Single mutations at the interface between a nanobody and a DUF433 domain-containing protein

The starting design is a nanobody, 117 residues long, set against a DUF433 domain-containing protein from a Dehalococcoidia bacterium. All structures and binding effects described here come from computation; none has been measured in a laboratory. Residues are numbered sequentially along each chain.

Target sequence: MSAEPEPQSESIDPRGHIVRTPGVVGGRPRIAGTRVRVVDVVEWHQGVGLSVEEIVANFPLSLADVYASLAYYHDHRDEIEEERREDEQYVERLLEQHPDRVHVFEE

Starting nanobody sequence: QVQLVESGGGLVQAGGSLRLSCAASGITLRKYSSAWYRQDPGKQRALVARIIAGYYIEYDDSVKGRFTISRDNAKNTVHLQMNSLKPEDTAVYYCNALRLKTGTEYWGQGTQVTVSS

Structure prediction before any mutation:
């Protein structure tokens, strides 16, 4: 019996590329083995306009990881879009309260 | 014409804080990888912190928990809040913007940070 409980990652796509882990990036969907969230991949692809190949070239991710992230997004669009809004709203509140201090992510 | 202008550097005692700011004109920082680099004499510039499109953030291990990078999209600025400063943090700090799609890169002129014992 372990004296140190460890958070358990939950695979949330068919091949285990996408996981949730309590306490890791706010428990949000992420690429297994990384701190890259599904919402990050979506922002790079849609917001910046990077192709899947450009994402793989710039980050230590596989094509399968990136495709799994985009597939998860399209199956769970409301969830991921809410995460984008939450990030933007959190930053706006922090800037209003502390204009020179910003915290971007939960740890 | 693209311009990155750093401010907020200076002399501070160990244990103190500084806030670096980088104001951008001619580009929209939200579409860029924005970063702070440091340069020691005779060395290549080294990454300190990066914020990449949206809110994906990376830190050098030596500054985790002490430094915080942020981007204010409305003001088109990127900041580095530097807390618990140590003499080894002394360096010239540069603002950097990189457009990942094209590889286009811009640098500021640098701002000196000096941390005294």

In its modelled pose, the nanobody sits on a surface built from several target helices and the loops beside them. From CDR1, Arg30 forms a salt bridge with the target's Glu43. From CDR2, Ile52 packs on Trp44 and Phe59, Tyr55 on Asp87 and Val91, and Tyr56 on Val36, Asp40 and Trp44. From CDR3, Leu100 rests against Leu50, Asn58 and Phe59, while the side chain of Lys101 hydrogen-bonds to the backbone of Gly49, packs on Leu50 and pairs with Glu54. Two framework residues join in: Arg19 forms a salt bridge with the target's Asp100, and Asp72 touches Leu95. This design is the first incumbent, the running best against which each variant is compared.

What happens when a small CDR2 side chain becomes a very large one? The mutation is Ala53Trp, and the nanobody's Ala53 makes only slight contact with the target's Glu43, Trp44 and Val48.

The predicted effect is negative, and the incumbent stays. The model settles on no reliable pose for Trp53, so its contacts cannot be read. Sheer size is a likely problem where alanine fits closely.

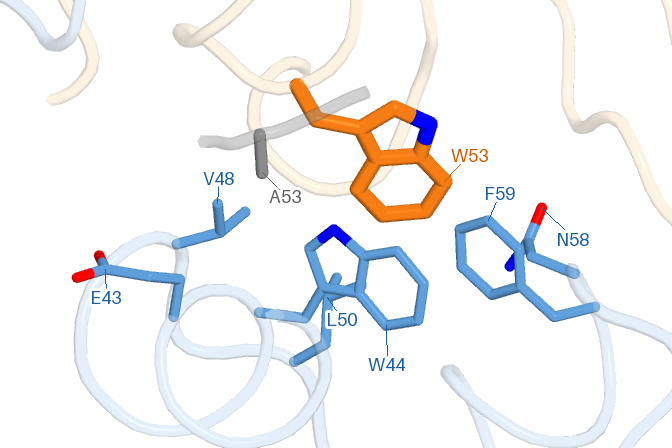
Close-up of Ala53Trp, with the old side chain in gray, the new one in orange and target residues including Glu43, Trp44 and Val48 in blue. In every panel, a dashed line is a polar contact in that particular model; only those that persist from model to model count as bonds in the text.

Can a smaller, more polar residue replace a CDR3 leucine? Leu100Thr alters a nanobody side chain that packs on the target's Leu50, Asn58 and Phe59.

This variant underperforms the incumbent in silico and is set aside. No dependable pose emerges for Thr100. Threonine probably offers too little nonpolar surface to Leu50 and Phe59.

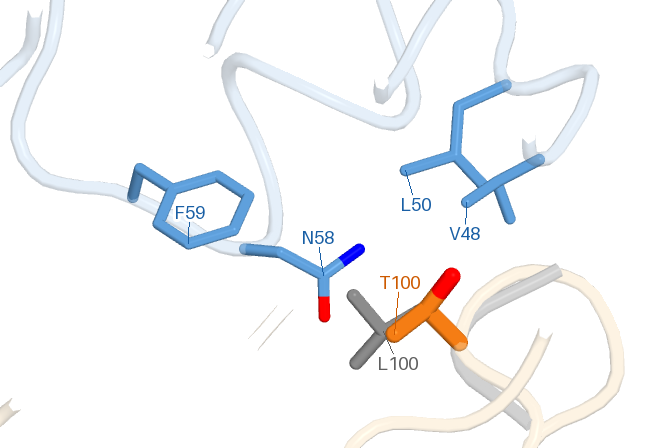
Close-up of Leu100Thr, laid onto the earlier design's pose, with the target's Leu50, Asn58 and Phe59 drawn.

Does a long, positively charged side chain help next to an acidic target residue? Gly54Lys tests this in CDR2, where Gly54 lightly grazes the target's Glu43.

The mutation is predicted to diminish binding, so Gly54 remains. Lys54 has no trustworthy pose, and the expected attraction to Glu43 cannot be confirmed. The bulk added in place of glycine may cost more than the charge returns.

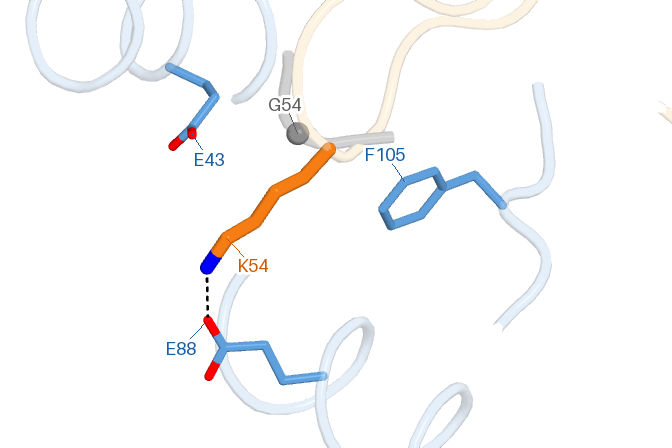
Close-up of Gly54Lys, with the target's Glu43, Glu88 and Phe105 drawn.

If position 53 receives a charge instead of an aromatic ring, does it fare differently? Ala53Lys again replaces the alanine lying lightly against the target's Glu43, Trp44 and Val48.

The modelled interaction gets weaker, and the incumbent is unchanged. The placement of Lys53 is too uncertain to list contacts. One plausible reason is that a long charged chain suits the nonpolar surfaces of Trp44 and Val48 poorly, even with Glu43 nearby.

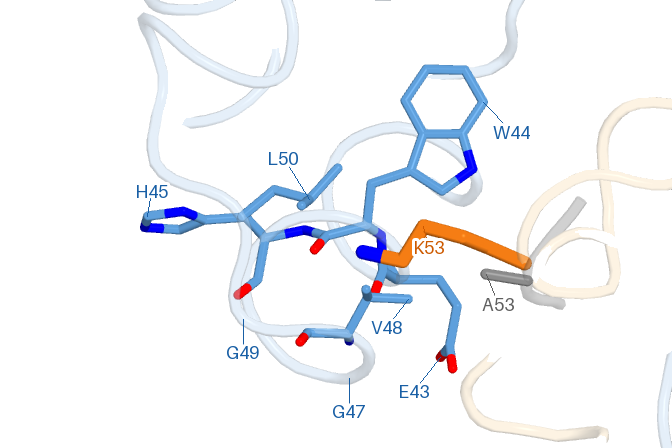
Close-up of Ala53Lys, laid onto the earlier design's pose, with the target's Glu43, Trp44 and Val48 among the residues drawn.

Does Tyr55 need its ring? Tyr55Val shortens a CDR2 side chain that packs on the target's Asp87 and Val91.

In silico, the variant falls behind the incumbent, which keeps its tyrosine. The model gives no firm pose for Val55. Valine is smaller and lacks both ring and hydroxyl, so it probably covers less of this patch.

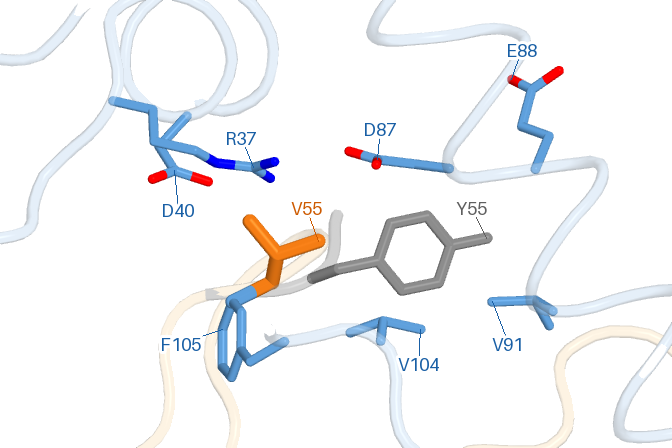
Close-up of Tyr55Val in the starting design, with the target's Asp87, Glu88 and Val91 among the residues drawn.

Would a ring do better than threonine at position 100? Leu100His replaces the leucine that sits against the target's Leu50, Asn58 and Phe59.

The predicted effect is negative, and Leu100 stays. His100 lacks a confident placement too. Histidine is more polar than leucine, which may make it a poorer partner for Leu50 and Phe59.

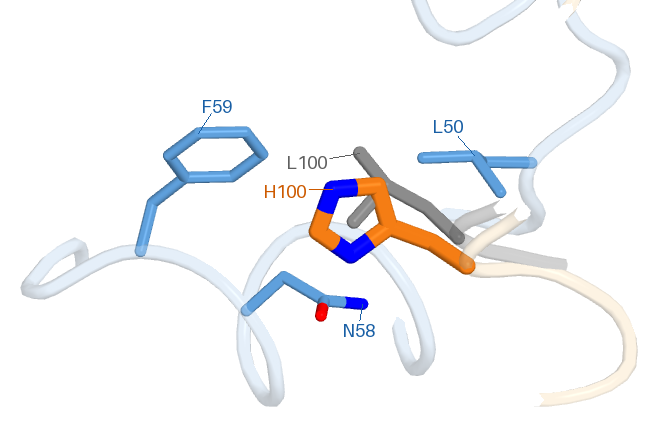
Close-up of Leu100His, laid onto the earlier design's pose, with the target's Leu50, Asn58 and Phe59 drawn.

What can a mutation do at a position that has no steady contact? Leu98Arg changes such a residue in CDR3.

This one is predicted to boost binding, and the Arg98 design becomes the incumbent. Arg98 only brushes the target's Asn58, while the nanobody's Leu100 loses its packing on Phe59. These contacts do not explain the gain.

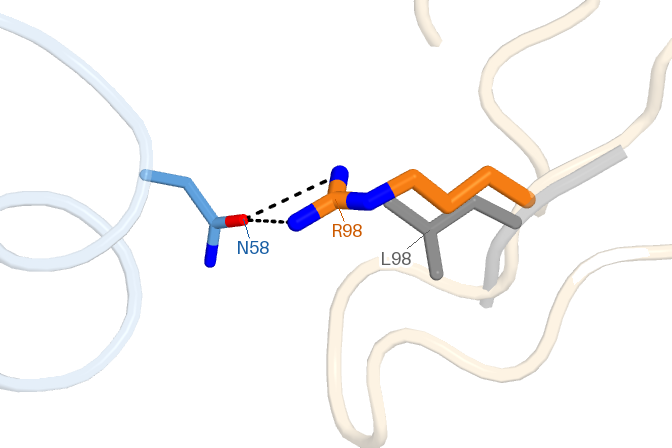
Close-up of Leu98Arg, with the target's Asn58 drawn.

How does an aromatic ring compare with a branched aliphatic chain at position 52? Ile52Phe starts from an isoleucine in CDR2 that packs on the target's Trp44 and Phe59.

The variant outperforms the incumbent in silico and takes its place. Phe52 keeps the contact with Phe59 but not the one with Trp44, and Leu100 packs on Phe59 again. That restored nonpolar contact may contribute, though the contact list does not settle the matter.

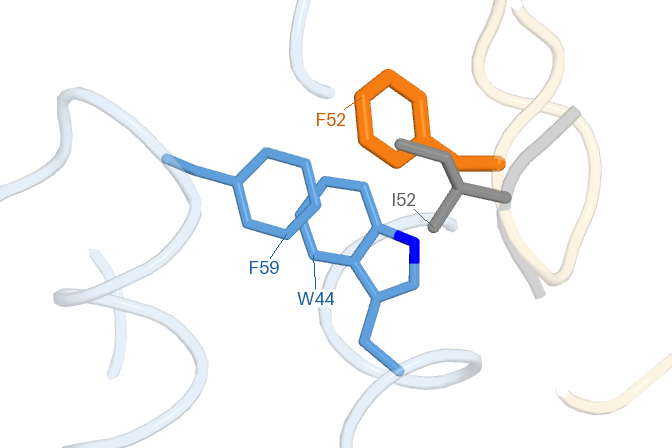
Close-up of Ile52Phe, with the target's Trp44 and Phe59 drawn.

Can a small polar side chain stand in for Tyr55? Tyr55Asn is made in the incumbent, where the tyrosine packs on the target's Asp87, Glu88 and Val91.

The modelled interaction gets much weaker, and the incumbent holds. The pose shifts, leaving Asn55 with only faint contacts to Asp40 and Val91. Asparagine probably has too little surface to replace the tyrosine's packing.

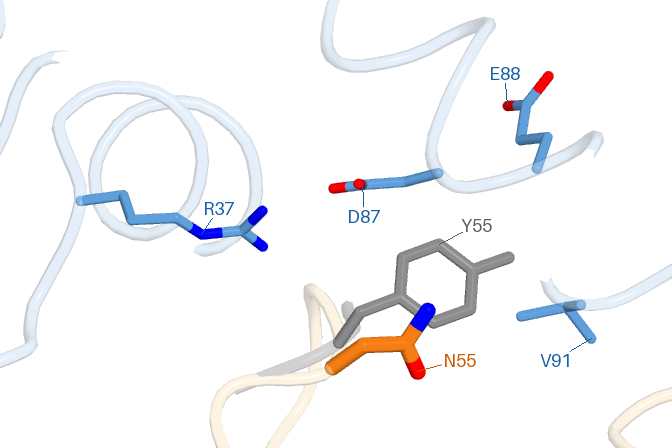
Close-up of Tyr55Asn, with the target's Arg37, Asp87, Glu88 and Val91 drawn.

What does proline do at position 53? Ala53Pro affects a residue whose backbone hydrogen-bonds to the target's Trp44.

The predicted effect is positive, and Pro53 is carried forward. The backbone hydrogen bond remains, Pro53 also packs on Val48, and Arg98 gains a hydrogen bond to Asn58. Proline is compact and nonpolar, which likely suits Val48.

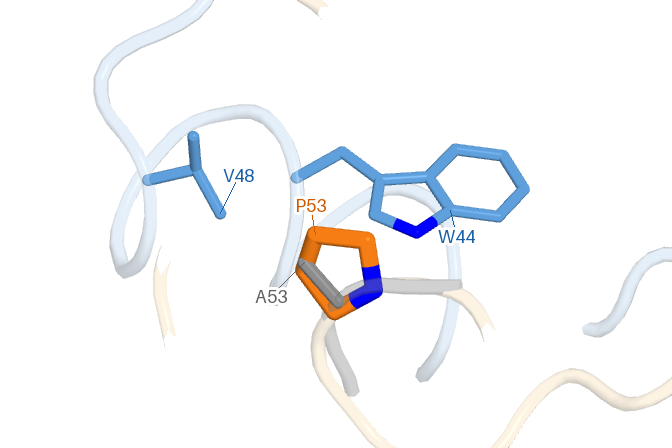
Close-up of Ala53Pro, with the target's Trp44 and Val48 drawn.

Could a positive charge at position 55 exploit the acidic residues nearby? Tyr55Lys replaces the tyrosine packed on the target's Asp87, Glu88 and Val91.

The mutation is predicted to diminish binding, so Tyr55 is retained. Lys55 still packs on Asp87, and its backbone hydrogen-bonds to Asp40, but contact with Glu88 and Val91 disappears. The pose shifts: Pro53 gains packing on Trp44, while Arg19 loses His98, Arg98 its bond to Asn58, and Leu100 its packing on Asn58. Lysine's charge apparently does not make up for the lost aromatic surface.

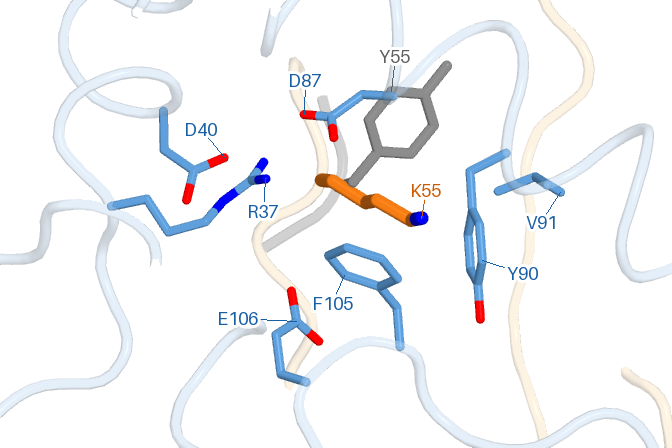
Close-up of Tyr55Lys, with the target's Asp40, Asp87 and Val91 among the residues drawn.

Is the charge at position 30 replaceable by an aromatic ring? Arg30Phe removes the CDR1 partner in the salt bridge with the target's Glu43.

The variant underperforms by a wide margin in silico, and the incumbent keeps Arg30. Phe30 makes only marginal contact with Gly47 and Val48. The pose also shifts, with Arg19 leaving His98 and Asp72 leaving Leu95. Losing the charge that complements Glu43 is a likely cause.

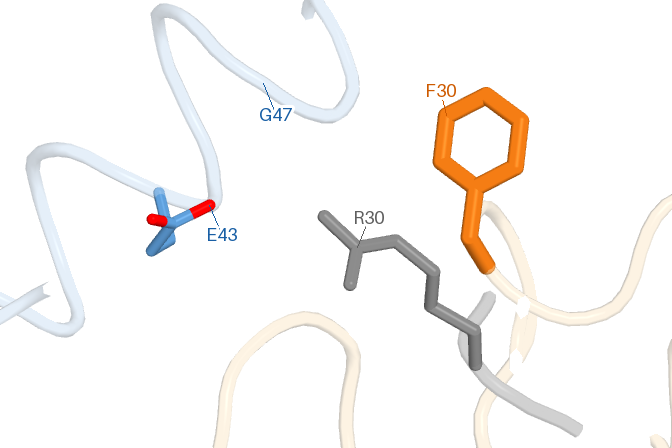
Close-up of Arg30Phe, with the target's Glu43 and Gly47 drawn.

Can proline succeed at position 100? Leu100Pro changes a residue that packs on the target's Leu50, Asn58 and Phe59 and whose backbone hydrogen-bonds to Asn58.

The modelled interaction gets weaker, and Leu100 stays. As the pose shifts, Pro100 retains only its packing on Leu50. Proline's smaller nonpolar side chain may not reach as much of the target.

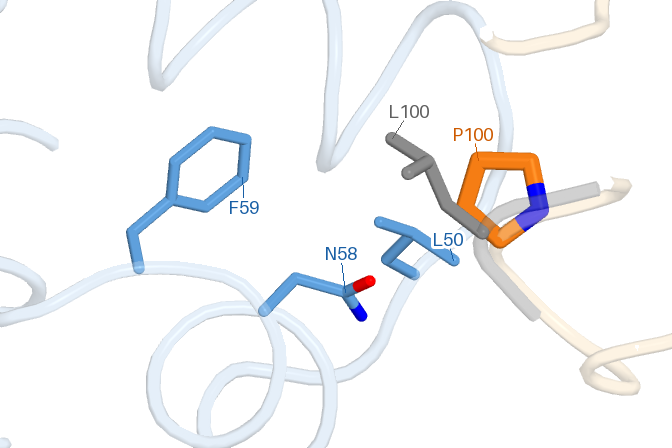
Close-up of Leu100Pro, with the target's Leu50, Asn58 and Phe59 drawn.

How much depends on Lys31? Lys31Thr removes a CDR1 side chain that hydrogen-bonds to the backbone of the target's Gly47.

The predicted effect is roughly neutral, and the incumbent is kept. Thr31 packs on Val48 instead. Pro53 gains packing on Trp44, while Leu100 loses Phe59. These exchanges may roughly balance.

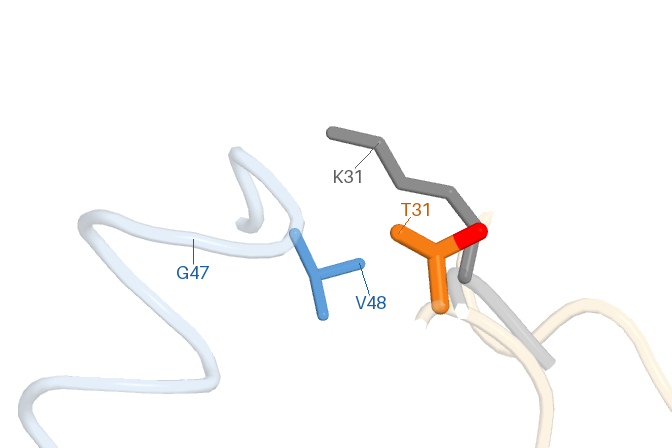
Close-up of Lys31Thr, with the target's Gly47 and Val48 drawn.

Does it matter which positively charged residue occupies position 101? Lys101Arg replaces a CDR3 side chain that hydrogen-bonds to the backbone of the target's Gly49, packs on Leu50 and Glu54, and forms a salt bridge with Glu54.

The arginine variant is predicted to boost binding and becomes the incumbent. Arg101 reproduces every one of those contacts, although Leu100 loses its packing on Phe59. Keeping the positive charge fits Glu54, but the contacts do not show why arginine ranks above lysine.

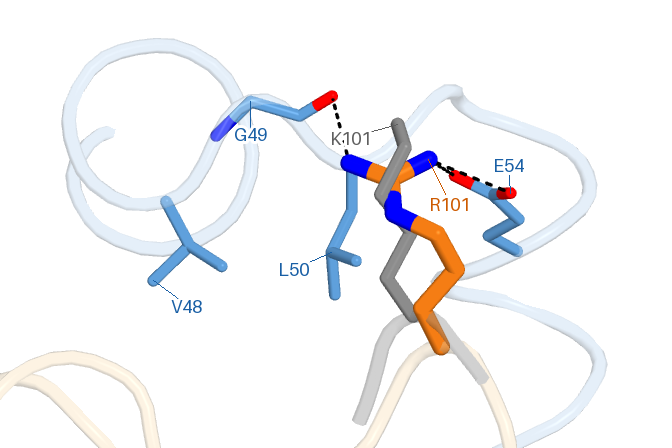
Close-up of Lys101Arg, with the target's Val48, Gly49, Leu50 and Glu54 drawn.

Does position 52 require its aromatic ring? Phe52Asn replaces the ring packed on the target's Phe59 with a smaller, polar side chain.

In silico the variant performs about as well as the incumbent, which stays in place. Asn52 still packs on Phe59, and Leu100 regains contact with that residue too. The preserved packing may explain the small difference.

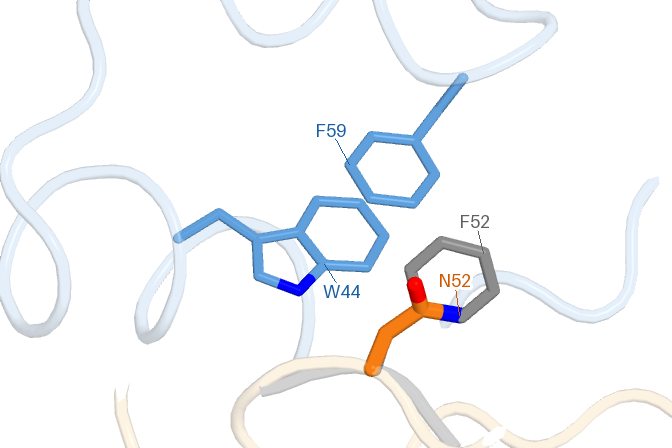
Close-up of Phe52Asn, with the target's Trp44 and Phe59 drawn.

Does valine fare any differently at position 55 in the current incumbent? Tyr55Val again removes a ring, here one packed on the target's Asp87, Glu88 and Val91.

The predicted effect is negative, and Tyr55 remains. Val55 packs only on Asp87, and the neighboring Tyr56 loses contact with Arg35. The smaller side chain probably leaves part of the patch uncovered.

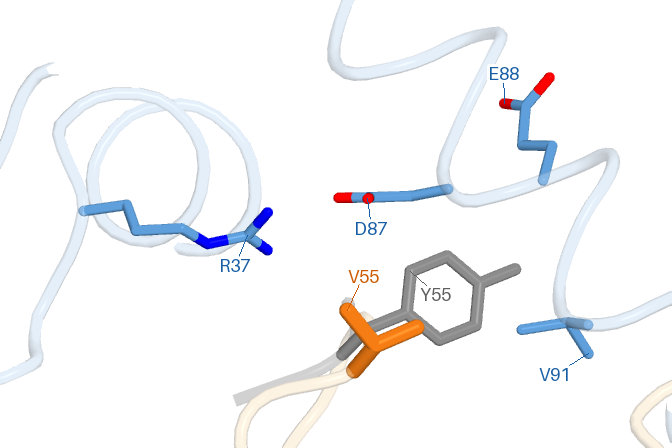
Close-up of Tyr55Val in the later design, with the target's Arg37, Asp87, Glu88 and Val91 drawn.

The overall best is therefore the design carrying Ile52Phe/Ala53Pro/Leu98Arg/Lys101Arg, predicted to bind far better than the start.

Final nanobody sequence: QVQLVESGGGLVQAGGSLRLSCAASGITLRKYSSAWYRQDPGKQRALVARIFPGYYIEYDDSVKGRFTISRDNAKNTVHLQMNSLKPEDTAVYYCNARRLRTGTEYWGQGTQVTVSS

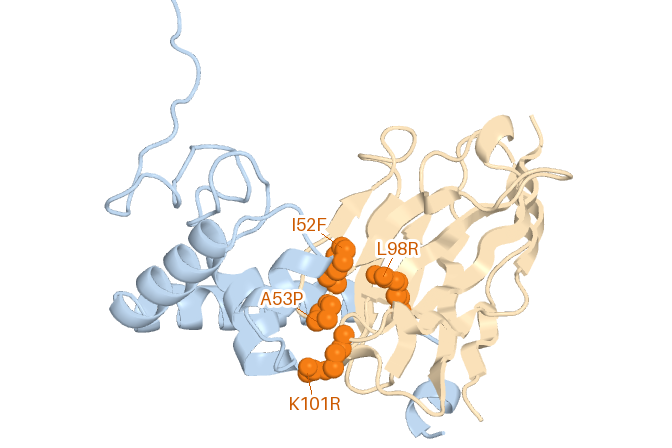
The whole final complex, with the target in pale blue, the nanobody in pale orange and the side chains that differ from the start as orange spheres.

What does this target want from a binder? The predictions favor a large aromatic residue at position 55, where tyrosine covers Asp87, Glu88 and Val91; valine, asparagine and lysine all do worse. Position 100 favors leucine against Leu50 and Asn58, while threonine, histidine and proline all fall short. At position 101, a positive charge suits Glu54, with arginine preferred to lysine.

Position 53 favors compact, nonpolar proline near Trp44 and Val48, not bulky tryptophan or charged lysine. Glycine is preferred to lysine at position 54. Arg30 also appears valuable, since phenylalanine is much worse there, but its salt bridge with Glu43 is not among the final design's listed contacts, so that explanation stays tentative.

Other positions are less strict. Phenylalanine is preferred to isoleucine at position 52, yet asparagine later ranks about level with it; lysine and threonine are similarly close at position 31. Arginine helps at position 98 for reasons the contacts leave unclear. Tyr56 touches Arg35, Val36, Asp40, Trp44 and Phe59 in the final model, but no variant tests it. Overall, the predictions favor keeping broad packing and matched charges, and avoiding added bulk or charge where the fit is close.